Designing a minibinder for a Halteria grandinella FMN reductase-like protein

The target is the NADPH-dependent FMN reductase-like domain-containing protein of Halteria grandinella.

Target sequence: MVESGKKFNVVAISGSLRAASTNTVLLQLAKELGKDKLNIEILDIKGVPLYDGDIEAAGIPEQVKTIAAKIAAADGLYLATPEHNYTISAALKNIIDWVTRVQPNPLSKKPIAIATAAAGGAGGARAQYDLRKILVFSQSHVLPSNEVQIGANYLKFGQAGEFTDEAGKQALQGQVDAFAEYIAFVQKGYGQ

Starting binder: LKLSKEELKEIGEKAAEILEDIEDDTADYLQNLINNGEDSPDFEEEVLAIAKFAAMQIAREKGITDIDFSIFDDPEPNFDEIVAVLDRLLQ

In silico complex, binder last:
């Protein structure tokens, strides 16, 4: 159980570059729903160049170093992504590829939660399971419960851009609560 | 009384164009639907629902507040009225 008064610092990344994207709004909702247990900072990944070994040899971009440092310092990482061609967005894959070049790997042993919104009925499930596979390489601890996959997303956002699916909101609340407990569980497992 | 497949494809193309810069995975989904899903029993319902979403999202970004989005939900949808709204939003 989460100890009284303890809040975890979490960074969040949307695989969509637009702030108004449904996946970014989903992370904003997670931030609001979890504010009693989590301090969530949504990071901006615009402008990160496509991973290129020639760029890395010339020096890891400062934006990548900053993002990697924030992930390393955080107690957990919250990821959302659109589903592009049945997998995660190129932008999300690119930032994952970049941050693993920073040593020590900031994804190593990191507690991670994943939520997605997609137009198809599966709600980004294909992207989520590919992301889980990708994160195995870094030995991340992805929350194994409370999956949040928001399908037919075009029915679930209102005129002001607000999320309107109460069942989805309850699922996301459950995931945020479970993630706070999972962070504590993982930290205890490493002798925090 | 319902819209023809050709009319729905035109609505879908305009909505996908709107969505390309807003929600690109939904744009891709819609493009696939109009290219490959025209014989689905839900084709009209899905195209109109996604077009409504597209219209709402771009109107919000542009600060446009005088659109009646219920035209997308009308049991007797009006092609000319829907296209006029989408064309306005594409400007």
């Amino acid at each position: 159980m989460v100890e009284s008064g303890k809040k975890f610092n979490v960074v969040a990344i949307s695989g969509s570059l637009r702030a108004a994207s449904t996946n970014t709004v989903l992370l904003q909702l997670a931030k609001e729903l979890g504010k009693d247990k989590l301090n969530i900072e949504i990071l901006d990944i615009k402008g990160v160049p496509l991973y290129d070994g020639d760029i890395e040899a010339a020096g890891i971009p400062e934006q990548v170093k900053t993002i990697a440092a924030k992930i390393a310092a955080a107690d957990g990482l919250y990821l959302a992504t659109p589903e592009h061609n049945y997998t995660i967005s190129a932008a999300l894959k690119n930032i994952i590829d970049w941050v693993t070049r920073v040593q020590p790997n900031p994804l190593s042993k990191k507690p991670i939660a994943i939520a997605t919104a997609a137009a198809g009925g599966a709600g980004g499930a294909r992207a989520q399971y590919d992301l889980r596979k990708i994160l195995v390489f870094s030995q991340s601890h992805v929350l194994p419960s409370n999956e949040v996959q928001i399908g037919a997303n075009y029915l679930k956002f209102g005129q002001a851009g607000e999320f309107t699916d109460e069942a989805g909101k309850q699922a996301l609340q459950g995931q945020v609560d479970a993630f706070a407990e999972y962070i504590a569980f993982v930290q205890k497992g490493y002798g925090q | 009384l319902k819209l023809s497949k050709e009319e729905l494809k035109e609505i879908g193309e305009k909505a996908a164009e709107i969505l390309e810069d807003i929600e690109d995975d939904t744009a891709d989904y819609l493009q696939n639907l109009i290219n490959n899903g025209e014989d689905s029993p839900d084709f009209e319902e899905e195209v109109l629902a996604i077009a409504k979403f597209a219209a709402m999202q771009i109107a919000r970004e542009k600060g446009i507040t005088d659109i009646d989005f219920s035209i997308f939900d009308d049991p007797e949808p009006n092609f000319d009225e829907i296209v006029a709204v989408l064309d306005r939003l594409l400007q």

All structures and binding effects here come from computer prediction, not laboratory measurement.

1. Binder E23, in a loop, packs against target S21 and T22 and hydrogen-bonds to T22, including its backbone. What is your call on E23→L: keep, cut or indifferent? Prediction: Cut; binding worsens. Leucine only grazes target R18, and binder D21 and D24 lose their hydrogen bonds too. Without the carboxylate, the loop probably lacks an anchor.

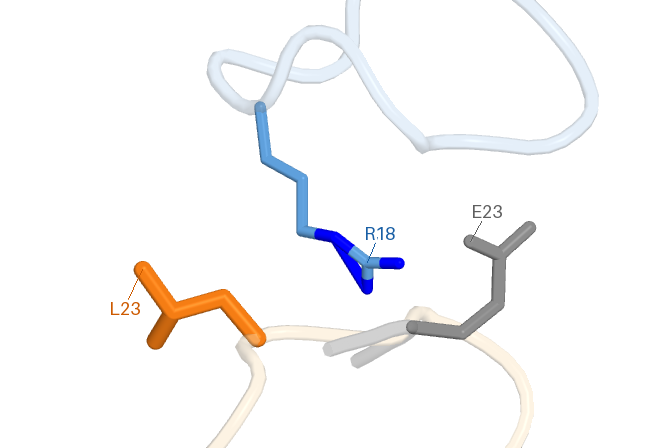
E23→L near target R18, with the old binder overlaid on the new pose (old side chain gray, new orange, target blue). Each close-up shows one of several predicted models, with close polar atoms joined by dashes; only those that persist from model to model count as bonds in the text.

2. In the same loop, binder I22 hydrogen-bonds through its backbone to target R18. What does I22→L do to predicted affinity? Prediction: It leaves it about unchanged. Leucine keeps the bond and adds packing on R18, but binder D21 and E23 lose contacts, perhaps cancelling the gain.

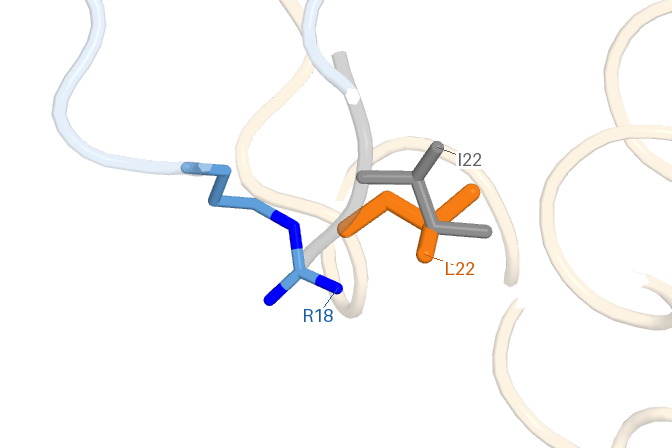
I22→L beside target R18.

3. Binder E46, in helix 3, just brushes target Y154. Does E46→D reduce the predicted hold on the target? Prediction: No, the hold is essentially unaffected. The shorter acid also brushes Y154, so length seems to matter little here.

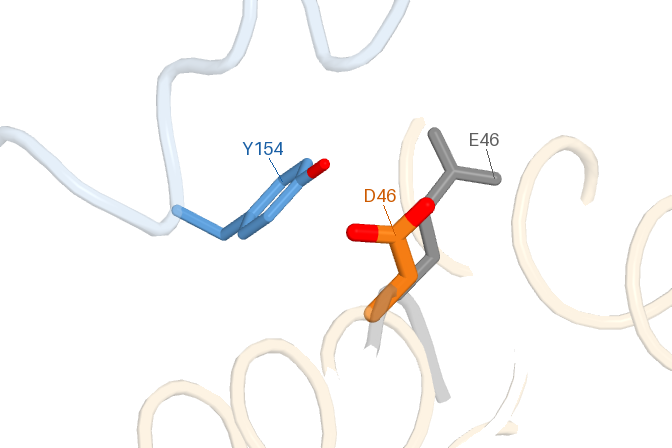
E46→D beside target Y154.

4. Binder F53 in helix 3 rests against target T22, Y154 and F157, and binder F69 in helix 4 against target Q159. Is F53→V/F69→Y one to keep, cut or shrug at? Prediction: Cut; binding worsens sharply. The mutant cannot be placed reliably on the target. Valine may be too small to replace the ring, though either edit could be responsible.

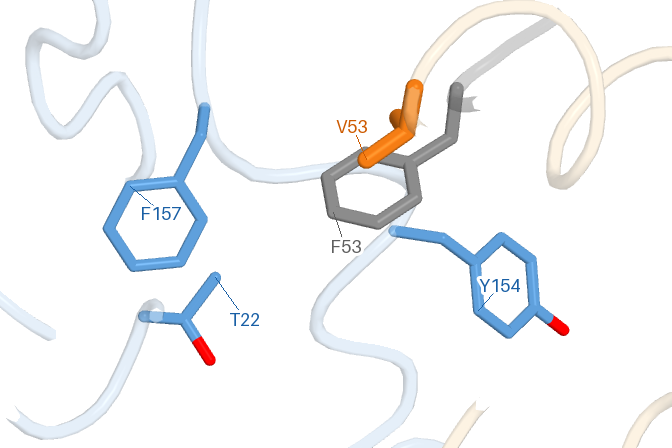
F53→V with target T22, Y154 and F157.

5. Binder D21 bonds through its loop backbone to target R18, while binder F53 meets target T22, Y154 and F157. How does D21→I/F53→R change predicted affinity? Prediction: It lowers it greatly. No dependable binding arrangement emerges. A charge may sit badly in that largely aromatic patch, but the edits are not separated.

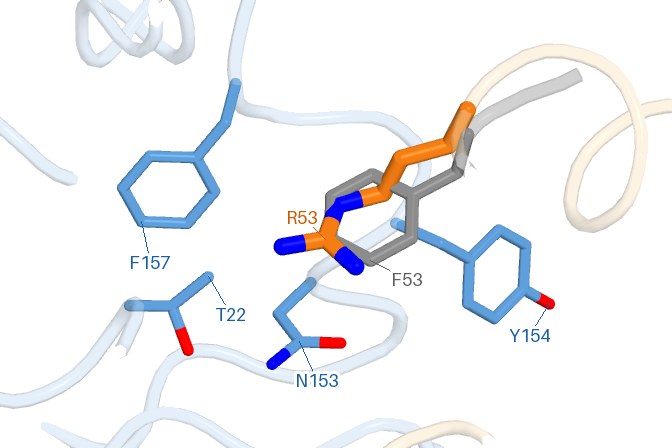
F53→R with target T22, N153, Y154 and F157.

6. Binder Y29 in helix 2 lies over target A119 and G120, and binder E46 grazes target Y154. Does Y29→N/E46→S loosen the predicted hold? Prediction: Yes, the hold is reduced. Asparagine reaches only A119, and serine makes no lasting contact. Losing a flat ring over these small residues is a plausible cause, though serine may contribute.

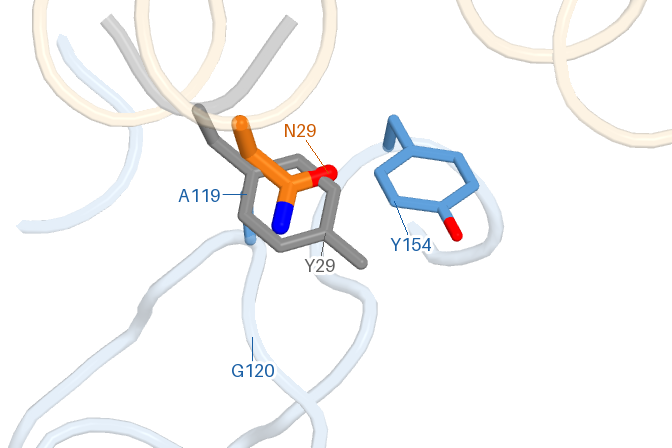
Y29→N with target A119, G120 and Y154.

7. In helix 3, binder F53 contacts target T22, Y154 and F157, and binder R60 packs against target A160 and G161. Keep, cut or indifferent on F53→I/R60→N? Prediction: Cut; binding is far worse. The binder's placement becomes uncertain. All three mutants with this result replace F53, suggesting that its ring matters, although each carries a second edit.

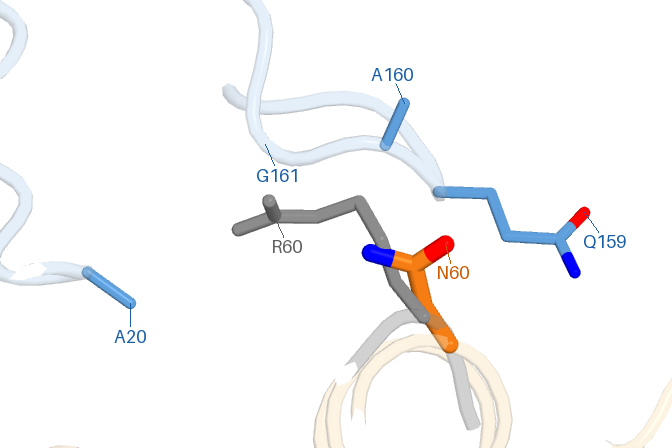
R60→N with target A20, Q159, A160 and G161.

8. Binder F69 leans on target Q159. Can you tell me what F69→G does to predicted affinity? Prediction: It lowers it. Glycine hardly reaches Q159, and new contacts from binder D24 and Q57 do not compensate. It probably leaves a gap and may also loosen helix 4.

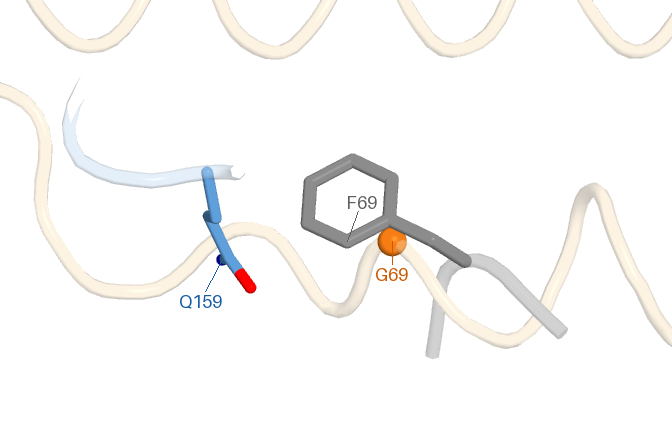
F69→G beside target Q159.

9. Binder D25, in helix 2, packs against target P82. Does D25→N weaken the predicted hold? Prediction: No, it stays much the same. Asparagine hydrogen-bonds to the backbone of target E83 and A119 and touches A118, while binder T26 gains a bond to target N153. The contacts do not explain the flat result.

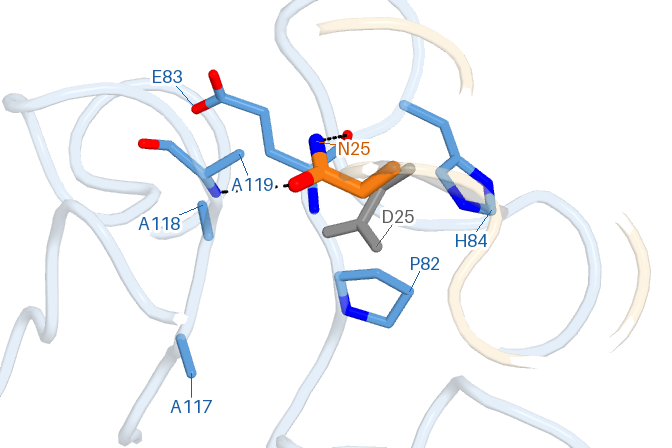
D25→N with target P82, E83, H84, A118 and A119.

10. Binder D21 offers a backbone hydrogen bond to target R18. What is your call on D21→K? Prediction: Indifferent; binding is about flat. Lysine finds no stable contact, so this position seems dispensable. Binder E23 also loses its bonds to target T22, and why that costs so little is unclear.

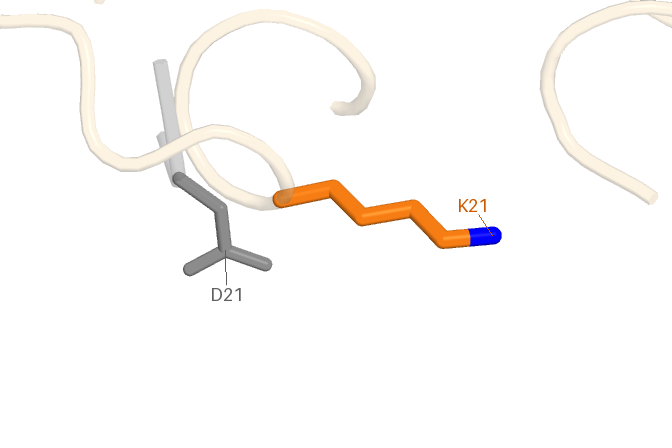
D21→K, with no target residue near enough to draw.

11. Binder E23 touches target S21 and bonds to T22, while binder E46 skims target Y154. What does E23→N/E46→P do to predicted affinity? Prediction: It lowers it. Asparagine only grazes target T22 and N153, and proline still skims Y154. The shorter amide may fall short of its partner, or proline may strain helix 3.

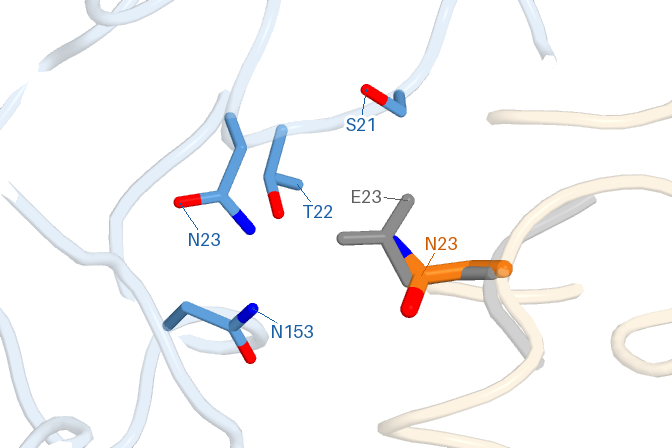
E23→N with target S21, T22 and N153.

12. Binder D25 sits against target P82, and binder M56 in helix 3 against target G158 and Q159. Does D25→E/M56→Y reduce the predicted hold? Prediction: No, the hold becomes firmer, and this mutant is now the best design so far. Glutamate packs against target H84, A118 and A119 and bonds to the A119 backbone; tyrosine keeps methionine's partners. Longer reach, a broader ring or both may help.

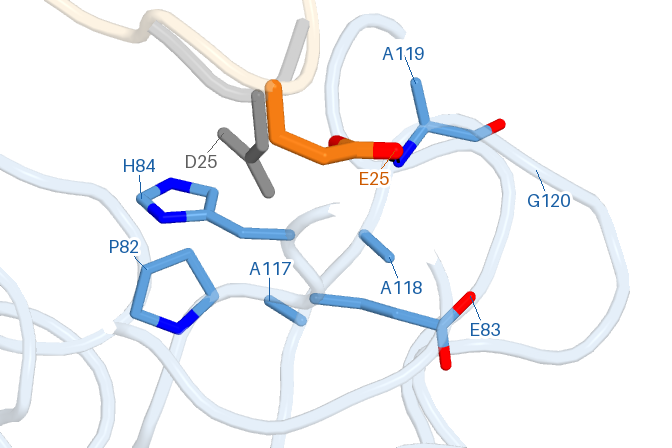
D25→E with target P82, H84, A118 and A119.

13. In this new background, binder E23 packs against and hydrogen-bonds to target T22. Keep, cut or indifferent on E23→P? Prediction: Cut; binding worsens. Proline makes only a backbone bond to target R18. Binder D24 trades target H84 for a salt bridge with R18, and binder E25 loses its bond to target A119. Removing the anchor apparently shifts the neighbours too.

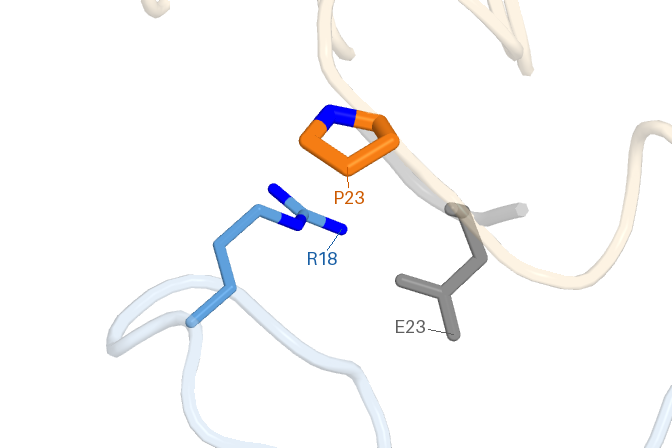
E23→P near target R18, with the old binder overlaid on the new pose.

14. Binder E25 contacts target H84, A118 and A119, and binder E61 in helix 3 forms a salt bridge with target R18. How does E25→V/E61→L affect predicted affinity? Prediction: It lowers it. Valine touches target P82 and leucine target A19, while the binder loop rearranges, weakening E23's contact with target T22. Neither new side chain can hydrogen-bond, and either loss could matter.

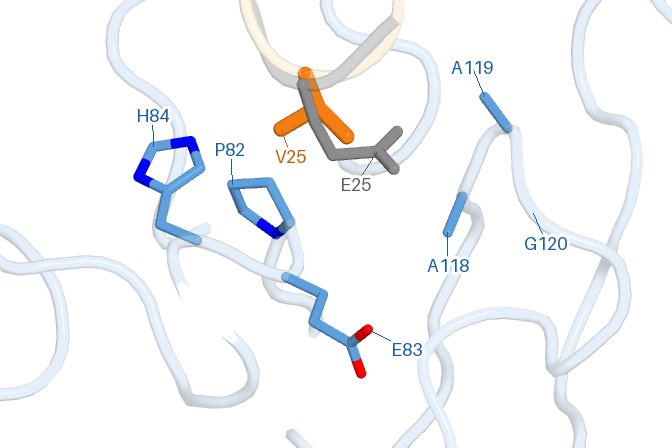
E25→V with target P82, H84, A118 and A119.

15. Binder E23 bonds to target T22, and binder Y56 covers target G158 and Q159. Does E23→D/Y56→M loosen the predicted hold? Prediction: Yes, the hold is reduced. Aspartate only brushes target T22 and N153, and methionine touches Q159 alone. Charge without reach may be insufficient at 23, though losing the ring could also count.

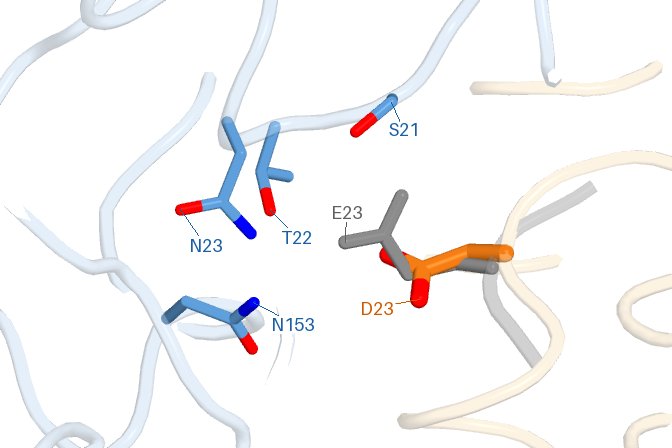
E23→D with target S21, T22 and N153.

16. With E25 and Y56 in place, binder I22 only skims target R18. What is your call on I22→L here? Prediction: Keep; binding improves, making this the best design so far. Leucine packs against R18 and bonds to it through the backbone, and binder E23 gains a salt bridge to R18. Unlike in mutant 2, no neighbouring contacts are lost, which may explain the difference.

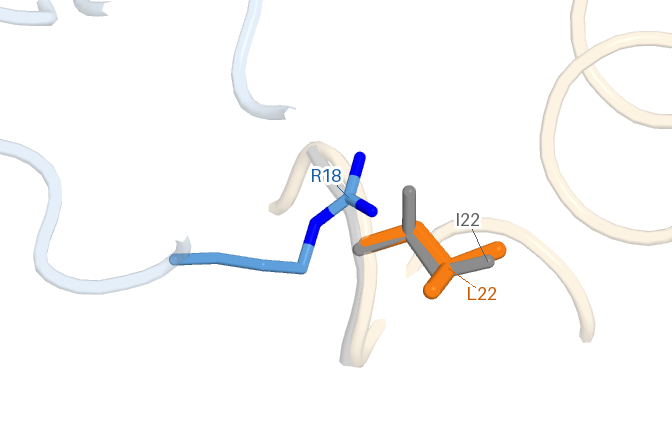
I22→L next to target R18.

17. Binder R60 lies against target A160 and G161. What does R60→I do to predicted affinity? Prediction: It raises it, and the edit joins the best design so far. Isoleucine packs against target Q159 and A160. Arginine had no salt bridge to the target, so a compact nonpolar side chain probably suits this uncharged loop better.

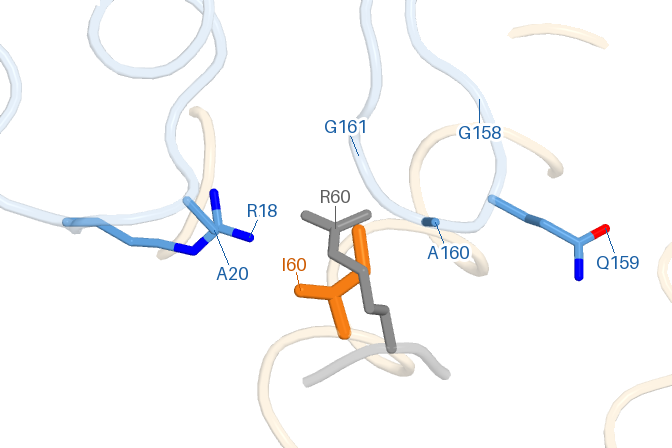
R60→I with target Q159, A160 and G161.

18. Binder E25 now touches target A118 and bonds to the A119 backbone. Does E25→N reduce the predicted hold? Prediction: No, it is essentially unaffected, and E25 stays. Asparagine bonds to the backbone of target E83 and packs against H84, perhaps offsetting binder E23's lost contacts with target R18, S21 and T22.

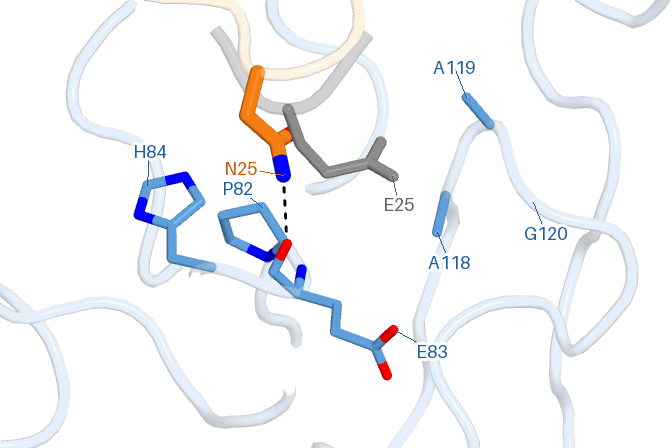
E25→N with target E83, H84, A118 and A119.

The best design overall is mutant 17, carrying I22→L/D25→E/M56→Y/R60→I. It is predicted to bind far better than the starting binder, with a confidently modelled interface.

Final binder: LKLSKEELKEIGEKAAEILEDLEDETADYLQNLINNGEDSPDFEEEVLAIAKFAAYQIAIEKGITDIDFSIFDDPEPNFDEIVAVLDRLLQ

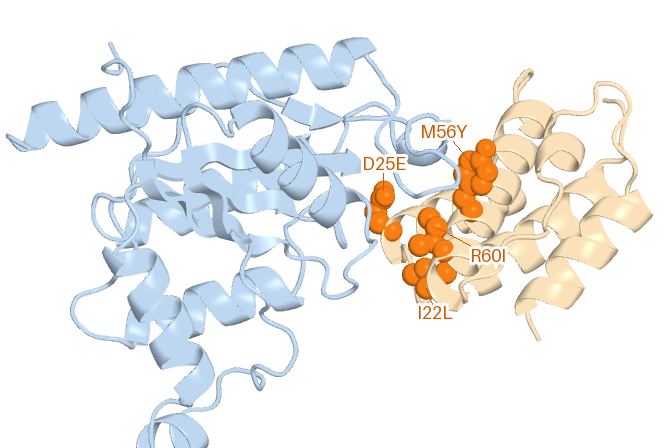
The final complex, with the target pale blue, the binder pale orange and the changed side chains as orange spheres.

What does this target want from a binder? The predictions favor glutamate at binder position 23, bonding to target T22 and R18, with leucine at 22 packing against R18. Binder Q57 and E61 also engage that arginine, and binder D24 bonds to target H84. Position 25 appears to suit a polar side chain able to bond to the target backbone, with glutamate and asparagine about equal.

The modelled packing relies on rings: binder F53, flanked by A49 and I50, against target Y154; binder Y29 over target A119 and G120; and binder Y56 and F69, joined by the nonpolar I60, along the target's G158–A160 loop. Binder position 21 tolerates lysine, and 46 aspartate.

The predictions argue against shortening or removing the acid at 23, putting glycine at 69 and, above all, replacing F53. That last warning, like the case for Y29, Y56 and E61, rests on paired edits.